Exposed leucines and phenylalanines with charged residues scattered among them pose a double problem for a binder: it must cover the nonpolar side chains without depriving nearby charges of water or a partner. The nucleoid-associated protein YbaB from Mycobacteriaceae presented such a surface, mostly on helices.

Target sequence: MSRAERASETIGALLDAVYEWEAEVDAFTSTGDDDADVVVTHDGRGRMIEVTIRPGLQEELTVSELEDAVNAEIAHNAKRAQGALDAIGQKFLNKFAHIPEEMANHPVAARFATALRAAE

Starting binder, a 91-residue miniprotein: DKEQKEFLLFFLAFAAWVDDSLDELDKKDKRKAGKIMKRMIKRFDIFDLFEELIKLAKKRGNEKTAEELEEFKDFIIDVLEKLIDLIDDDD

The predicted pose of the binder on its target:
């Protein structure tokens, strides 16, 4: 396979992977346990798109306790959503574990990696 | 975060590789390379990440690193400019 043919295949595979990643993120939702007191749904942009409170919960809790329960579940589901979105991102990166050696070992990338460590 | 840095490293490696390969890529492949860069920049907030890193380096007094990061950002823009007319034809 010629150098130009390998480059063409690499670019095609990368573009397909970008579209796949976009589709997965755009379709993503994360919803808490449906039998919980508070159920929260987040989308792929981290936006909270739905909150459901079990009927009758407001009769069992003070206003402060209800606020705490809702806030705790929002935070809990946001963390769950972020974990799943991170996994989608790793799936994208793993598709390029076998990228061309000249791309993986490019001197500019090595210089950039050094600059990133220094910026920390 | 760590994953954001991995995306940024990968993106830089891709951009540098594209720049080195411009003579060998046909018009169709150049168009696809431009699409990859444009979409990754938007979806991974590449320039926002650069701005955060430059700000952090300056806050810590590391002006040499801040200047290097600005040069990398300018490099990305230069590569995009070489590809941009081809991208617009596909949209």
């Amino acid at each position: 396979m010629s150098r130009a043919e390998r480059a063409s295949e690499t670019i095609g595979a990368l573009l397909d992977a970008v579209y796949e990643w976009e589709a997965e993120v755009d379709a993503f939702t994360s919803t808490g346990d449906d039998d919980a007191d508070v159920v929260v749904t987040h989308d792929g942009r981290g936006r909270m798109i739905e909150v459901t409170i079990r009927p009758g919960l407001q009769e069992e809790l003070t206003v402060s306790e209800l606020e705490d329960a809702v806030n705790a579940e929002i935070a809990h589901n946001a963390k769950r959503a972020q974990g799943a979105l991170d996994a989608i991102g790793q799936k994208f990166l793993n598709k390029f574990a076998h990228i061309p050696e000249e791309m993986a070992n490019h001197p500019v990338a090595a210089r950039f990696a050094t600059a990133l460590r220094a910026a920390e | 975060d760590k994953e954001q840095k991995e995306f940024l490293l990968f993106f830089l490696a891709f951009a540098a590789w594209v720049d080195d390969s411009l003579d060998e890529l046909d018009k169709k492949d150049k168009r696809k390379a431009g699409k990859i860069m444009k979409r990754m920049i938007k979806r991974f907030d590449i320039f926002d990440l650069f701005e955060e890193l430059i700000k952090l380096a300056k806050k810590r007094g590391n002006e040499k690193t801040a200047e290097e990061l600005e040069e990398f950002k300018d490099f990305i823009i230069d590569v995009l400019e070489k590809l941009i007319d081809l991208i617009d034809d596909d949209d």

Every structure here was modelled, and each gain, loss or lack of effect was estimated by computation rather than measured.

The binder began with four helices. Helix 1 ran across much of the site, from F7 against target F92 and L93 to W17 against target I11 and M103. Helix 2 followed the target from S8 to E22, while helices 3 and 4 met the region around target F112. Each variant was built on the best design so far, the working design, and compared with it. All mutations were in the binder, and residues of YbaB are marked as the target's.

I36L+R43H+L56V made the modelled interaction weaker. In helix 2, L36 reached target V18 but left target I11. H43 kept a hydrogen bond to target E22 in place of the arginine's salt bridges to target E22 and D26, and position 56 only grazed target A119 with either side chain. Shifted packing in helix 2 may have contributed, but no single mutation could be blamed.

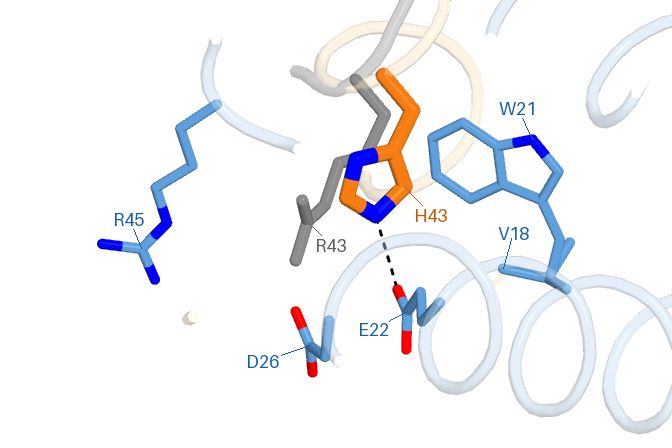
R43H beside target W21, E22, D26 and R45, with the old side chain in gray, the new one in orange and target residues in blue. The close-ups each come from a single predicted structure, whose polar contacts are dashed; the text counts only contacts that most of the models share.

L69F left predicted binding essentially unchanged. In helix 4, the leucine had touched target F112, and the larger ring also reached target A115, L116 and A119. Binder K5 and T65 lost packing contacts, however, which may have offset the extra coverage.

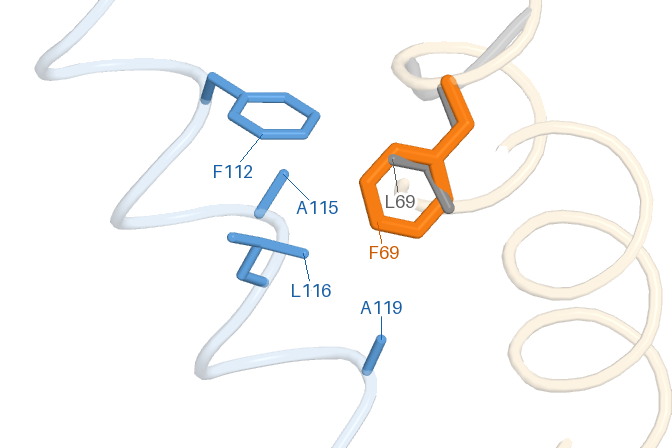
L69F with target F112, A115, L116 and A119.

K35R was predicted to be harmless, with no real gain. Both side chains lay against target L15 from helix 2, consistent with their similar hydrocarbon stems and shared positive charge.

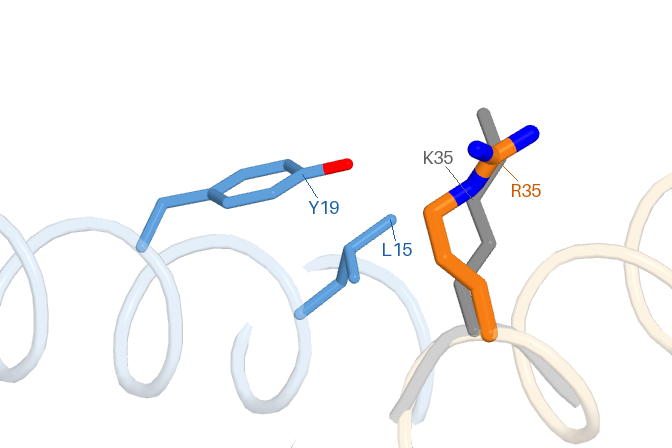
K35R with target L15 and Y19.

With E24D+A33H+R39Q+F44L, predicted binding was greatly reduced. The variant could not be placed reliably on the target, so its contacts were unknown. Beforehand, E24 and R39 had formed salt bridges with target R3 and E22 respectively, F44 had rested against target W21 and F92, and A33 had just brushed target I11. Disturbing charge pairs and aromatic packing together was a plausible cause.

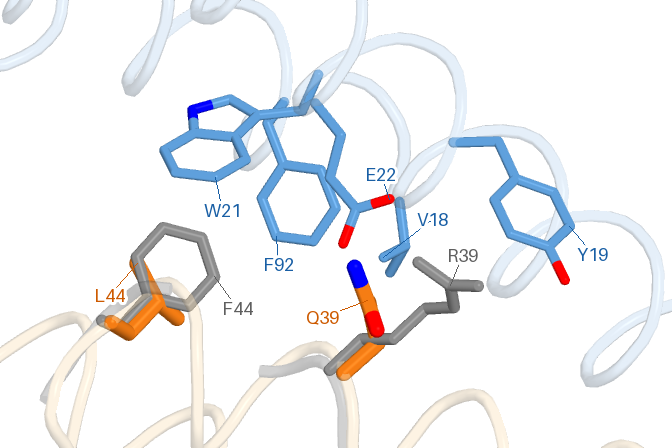
R39Q and F44L overlaid on the earlier design's pose, with target V18, Y19, W21, E22 and F92.

W17Y made little predicted difference. The tyrosine in helix 1 gave up the tryptophan's contacts with target T10 and I11, but reached target P100 and hydrogen-bonded to the backbone of target A7. Binder F14 picked up target I11, so a neighbor may have compensated for the smaller ring.

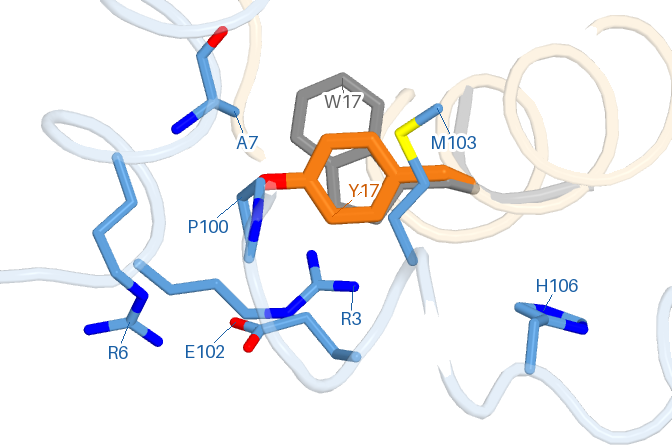
W17Y among target A7, P100, E102 and M103.

L8V was expected neither to help nor to hurt. Valine in helix 1 still reached target F112, suggesting that a shorter nonpolar side chain sufficed, although binder D20 lost its packing against target H106.

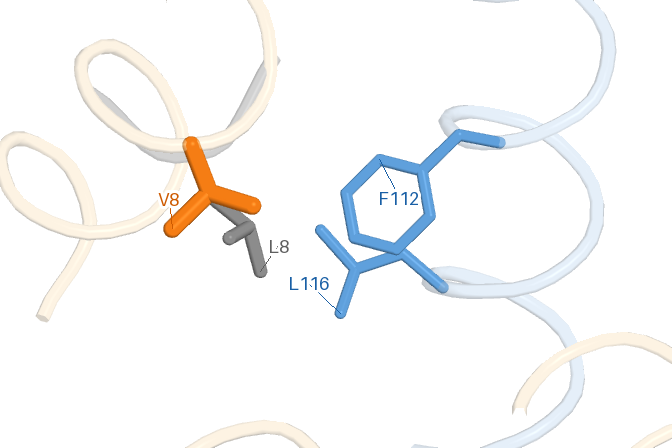
L8V with target F112 and L116.

F7D+R39W+R43N+E68W was predicted to be very harmful. F7 had covered target G89, F92 and L93, whereas aspartate held no lasting contact. W39 gained packing against target W21 and F92 but reduced the salt bridge with target E22 to a hydrogen bond. N43 touched only target W21, and W68 settled against target A115. Putting a charge beside a nonpolar patch was a likely cost, as was leaving target E22 without either arginine, though the variant did not separate these effects.

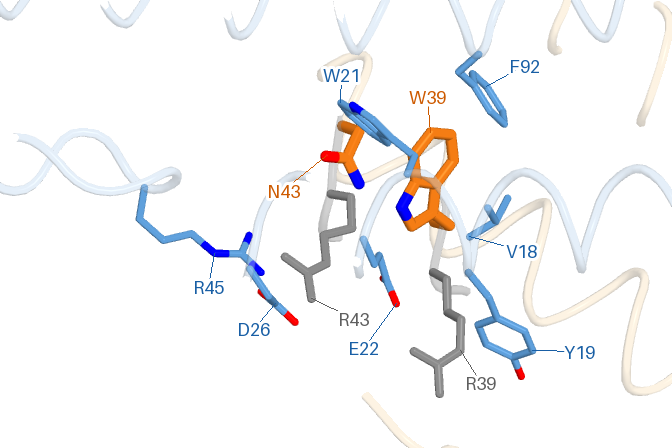
R39W and R43N with target V18, W21, E22, D26 and F92.

After E6L+L25I+R60T, the modelled interaction was about as strong as before. Position 6 traded a hydrogen bond to target Q90 for packing against target L93, and the loop residue at 25 stayed on target I11. T60, in helix 3, lost the arginine's hold on target E120. Either these peripheral contacts mattered little or the changes balanced.

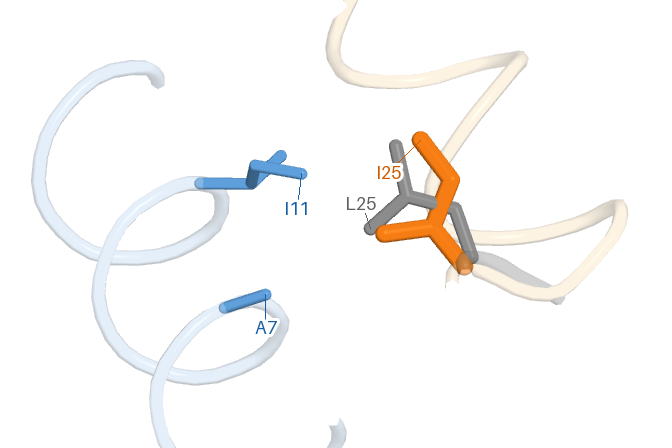
L25I with target A7 and I11.

K32R+R39Y+E71Q was expected to hurt. R32 preserved the contacts with target I11 and L15, and Q71 lost only a glancing contact with target R111. Y39 lay against target V18, W21 and E22 but could not form the salt bridge, while binder L25 and I36 slipped off target I11. Suspicion again fell on the loss of R39, without isolating it.

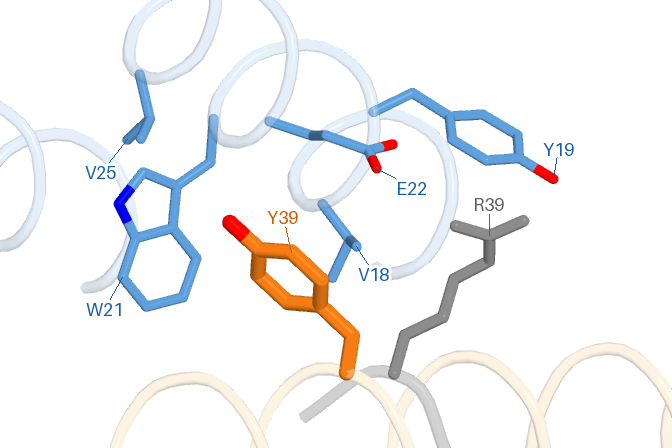
R39Y with target V18, Y19, W21 and E22.

R43N alone made the modelled interaction stronger. The arginine had paired with target E22 and D26, but it also sat near the positive target R45. Asparagine kept the packing against target W21 and E22 and hydrogen-bonded to the latter. Relief of repulsion may have outweighed the lost salt bridges, particularly with binder R39 still available to target E22. The earlier variants that neutralized position 43 had carried other mutations, which could have masked such a benefit. This variant became the working design.

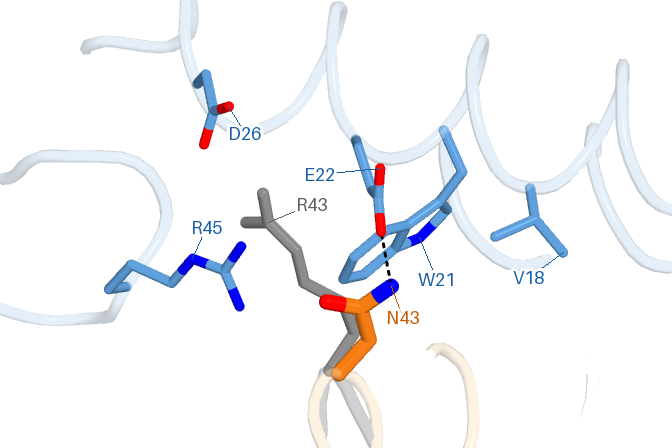
R43N with target W21, E22, D26 and R45.

A13D+R60H+E68K left predicted binding much the same. Alanine 13 in helix 1 had scarcely reached the target, whereas aspartate hydrogen-bonded to the backbone of target N105 and H106. H60 lost the arginine's backbone hydrogen bonds to target A119 and E120, and K68 made no persistent contact. Gains in one place may have cancelled losses in another.

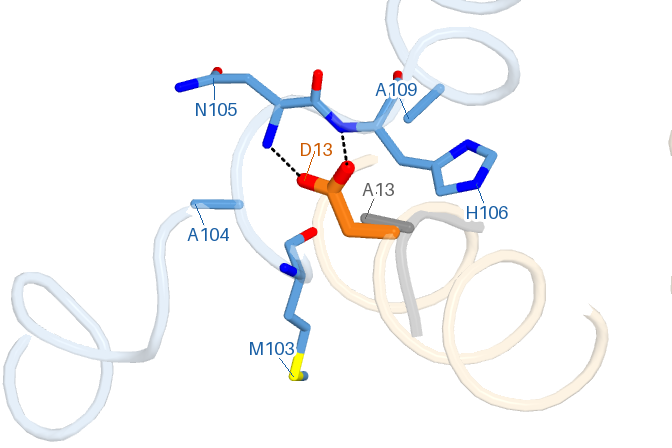
A13D with target M103, N105, H106 and A109.

E3K+T65Y+F72I was predicted to be roughly neutral. Lysine removed the like-charge pairing with target D86 and kept a hydrogen bond to target Q90. In helix 4, Y65 shifted from target A119 toward T114 and A115, while I72 held target R111 and F112 but lost V108. Any electrostatic benefit at position 3 did not show through in this combination.

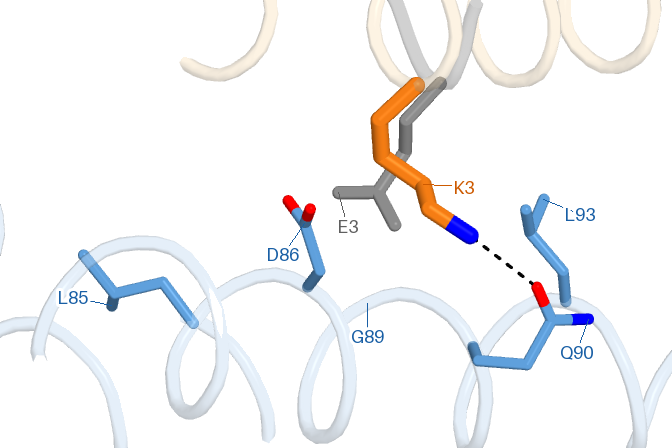
E3K with target D86, G89, Q90 and L93.

Predicted binding was reduced by F7V+A16M+E24Q+M40I. Of the phenylalanine's partners, V7 retained only target L93, and Q24 could not keep the salt bridge with target R3. M16 added target M103, and I40 added target V18 and F96. The new packing apparently failed to make up for the missing ring or charge pair.

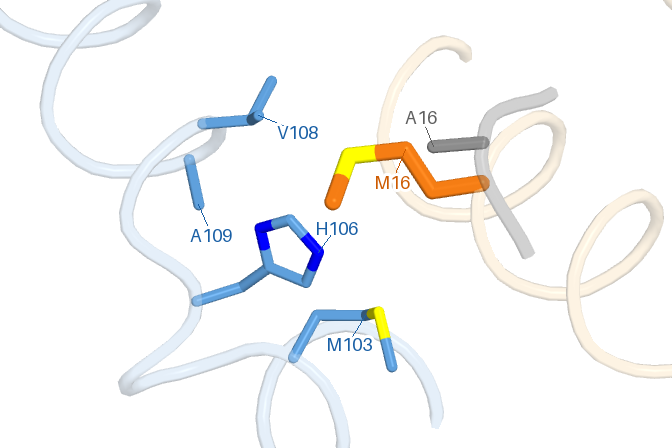
A16M with target M103, H106, V108 and A109.

I36Y+R39H+L69R made the modelled interaction much weaker. No dependable bound arrangement emerged, so only the former contacts offered clues. I36 had fitted against target I11, L14 and L15, where tyrosine might have been too bulky. Histidine, usually neutral, was a poor substitute for the charge facing target E22, and R69 put a charge near nonpolar target F112, A115 and A119. Any of these could have contributed.

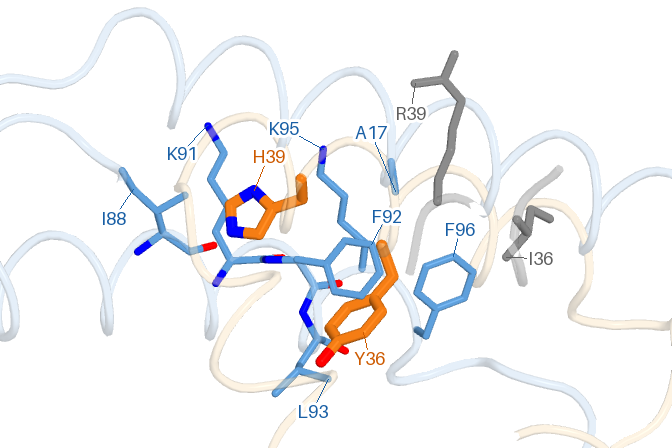
I36Y and R39H overlaid on the earlier design's pose, with target A17, I88, F92 and F96.

K35I+F44Q+N62S was predicted to be harmful. I35 sat more firmly against target L15, and S62 lost only a faint loop contact with target A118. Q44 hardly reached target W21, against which the phenylalanine had rested, and binder R39 lost its packing against target E22. The missing ring may have loosened this end of helix 2.

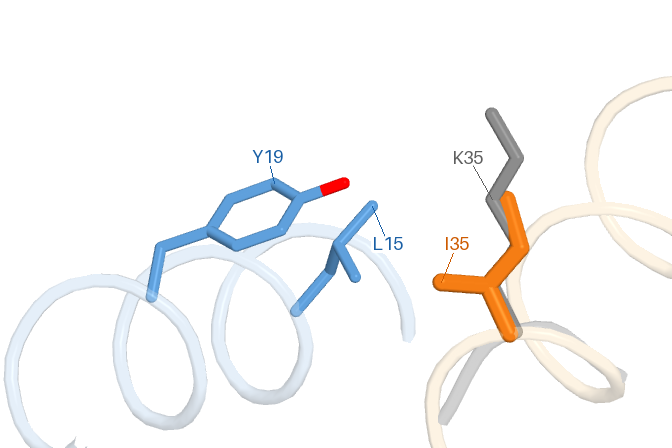
K35I with target L15 and Y19.

With E3L+L9H+K32N, predicted binding was improved. L3 removed the negative charge near target D86 and, though it lost the hydrogen bond to target Q90, lay along target D86, G89, Q90 and L93. H9 exchanged target F112 for A109 while keeping A113, and N32 retained target L15 but not I11. Since lysine at position 3 had also removed the repulsion without a net gain, leucine's packing may have mattered, although credit could not be assigned. All three mutations joined R43N in the working design.

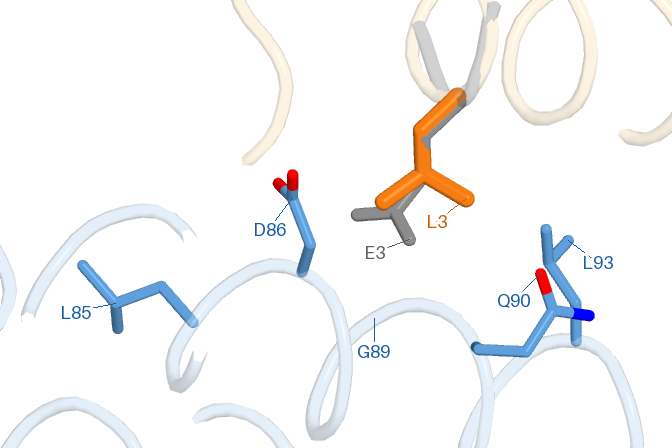
E3L with target D86, G89, Q90 and L93.

L8V+F10L+A13Q+L69F was expected to help. Q13 spanned target M103, A104 and A109, far more than alanine had, and hydrogen-bonded to the backbone of target A104. L10 kept target F96 but gave up L93 and I99. V8 stayed on target F112, F69 extended to target A115 and A119, and binder F75 gained target V108. L8V and L69F had each been neutral in the starting design, which pointed toward positions 10 and 13 or a combined effect. All four mutations were kept.

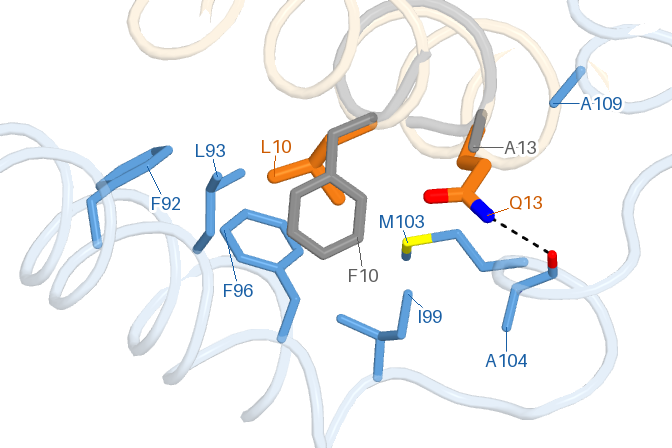
F10L and A13Q with target L93, F96, I99, M103, A104 and A109.

That variant was the best overall, carrying E3L+L8V+L9H+F10L+A13Q+K32N+R43N+L69F. Its interface was modelled with confidence, and its predicted binding was greatly improved over the start.

Final binder sequence: DKLQKEFVHLFLQFAAWVDDSLDELDKKDKRNAGKIMKRMIKNFDIFDLFEELIKLAKKRGNEKTAEEFEEFKDFIIDVLEKLIDLIDDDD

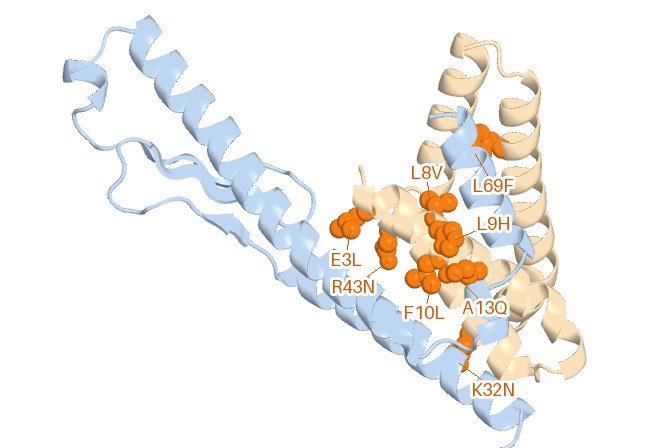
The whole final complex, with the target in pale blue, the binder in pale orange and side chains that differ from the start as orange spheres.

Taken together, the predictions favored a nonpolar center: binder F7 against target F92 and L93, I36 against target I11, L14 and L15, and F44 against target W21 and F92. They also favored keeping binder R39 opposite target E22 and binder E24 opposite target R3. Every variant that replaced one of these fared worse, though always alongside other mutations. Around target F112, nonpolar side chains of differing size were tolerated at binder positions 8, 69 and 72, and either tryptophan or tyrosine served at 17.

The clearest single preference was for neutral asparagine over arginine at binder position 43, near target R45. Leucine at 3 and a glutamine at 13 that reached the target backbone were favored as parts of combinations. The predictions argued for avoiding like charges at close range, charged side chains against the nonpolar patches, and the loss of the rings at 7 and 44, even when extra contacts appeared elsewhere.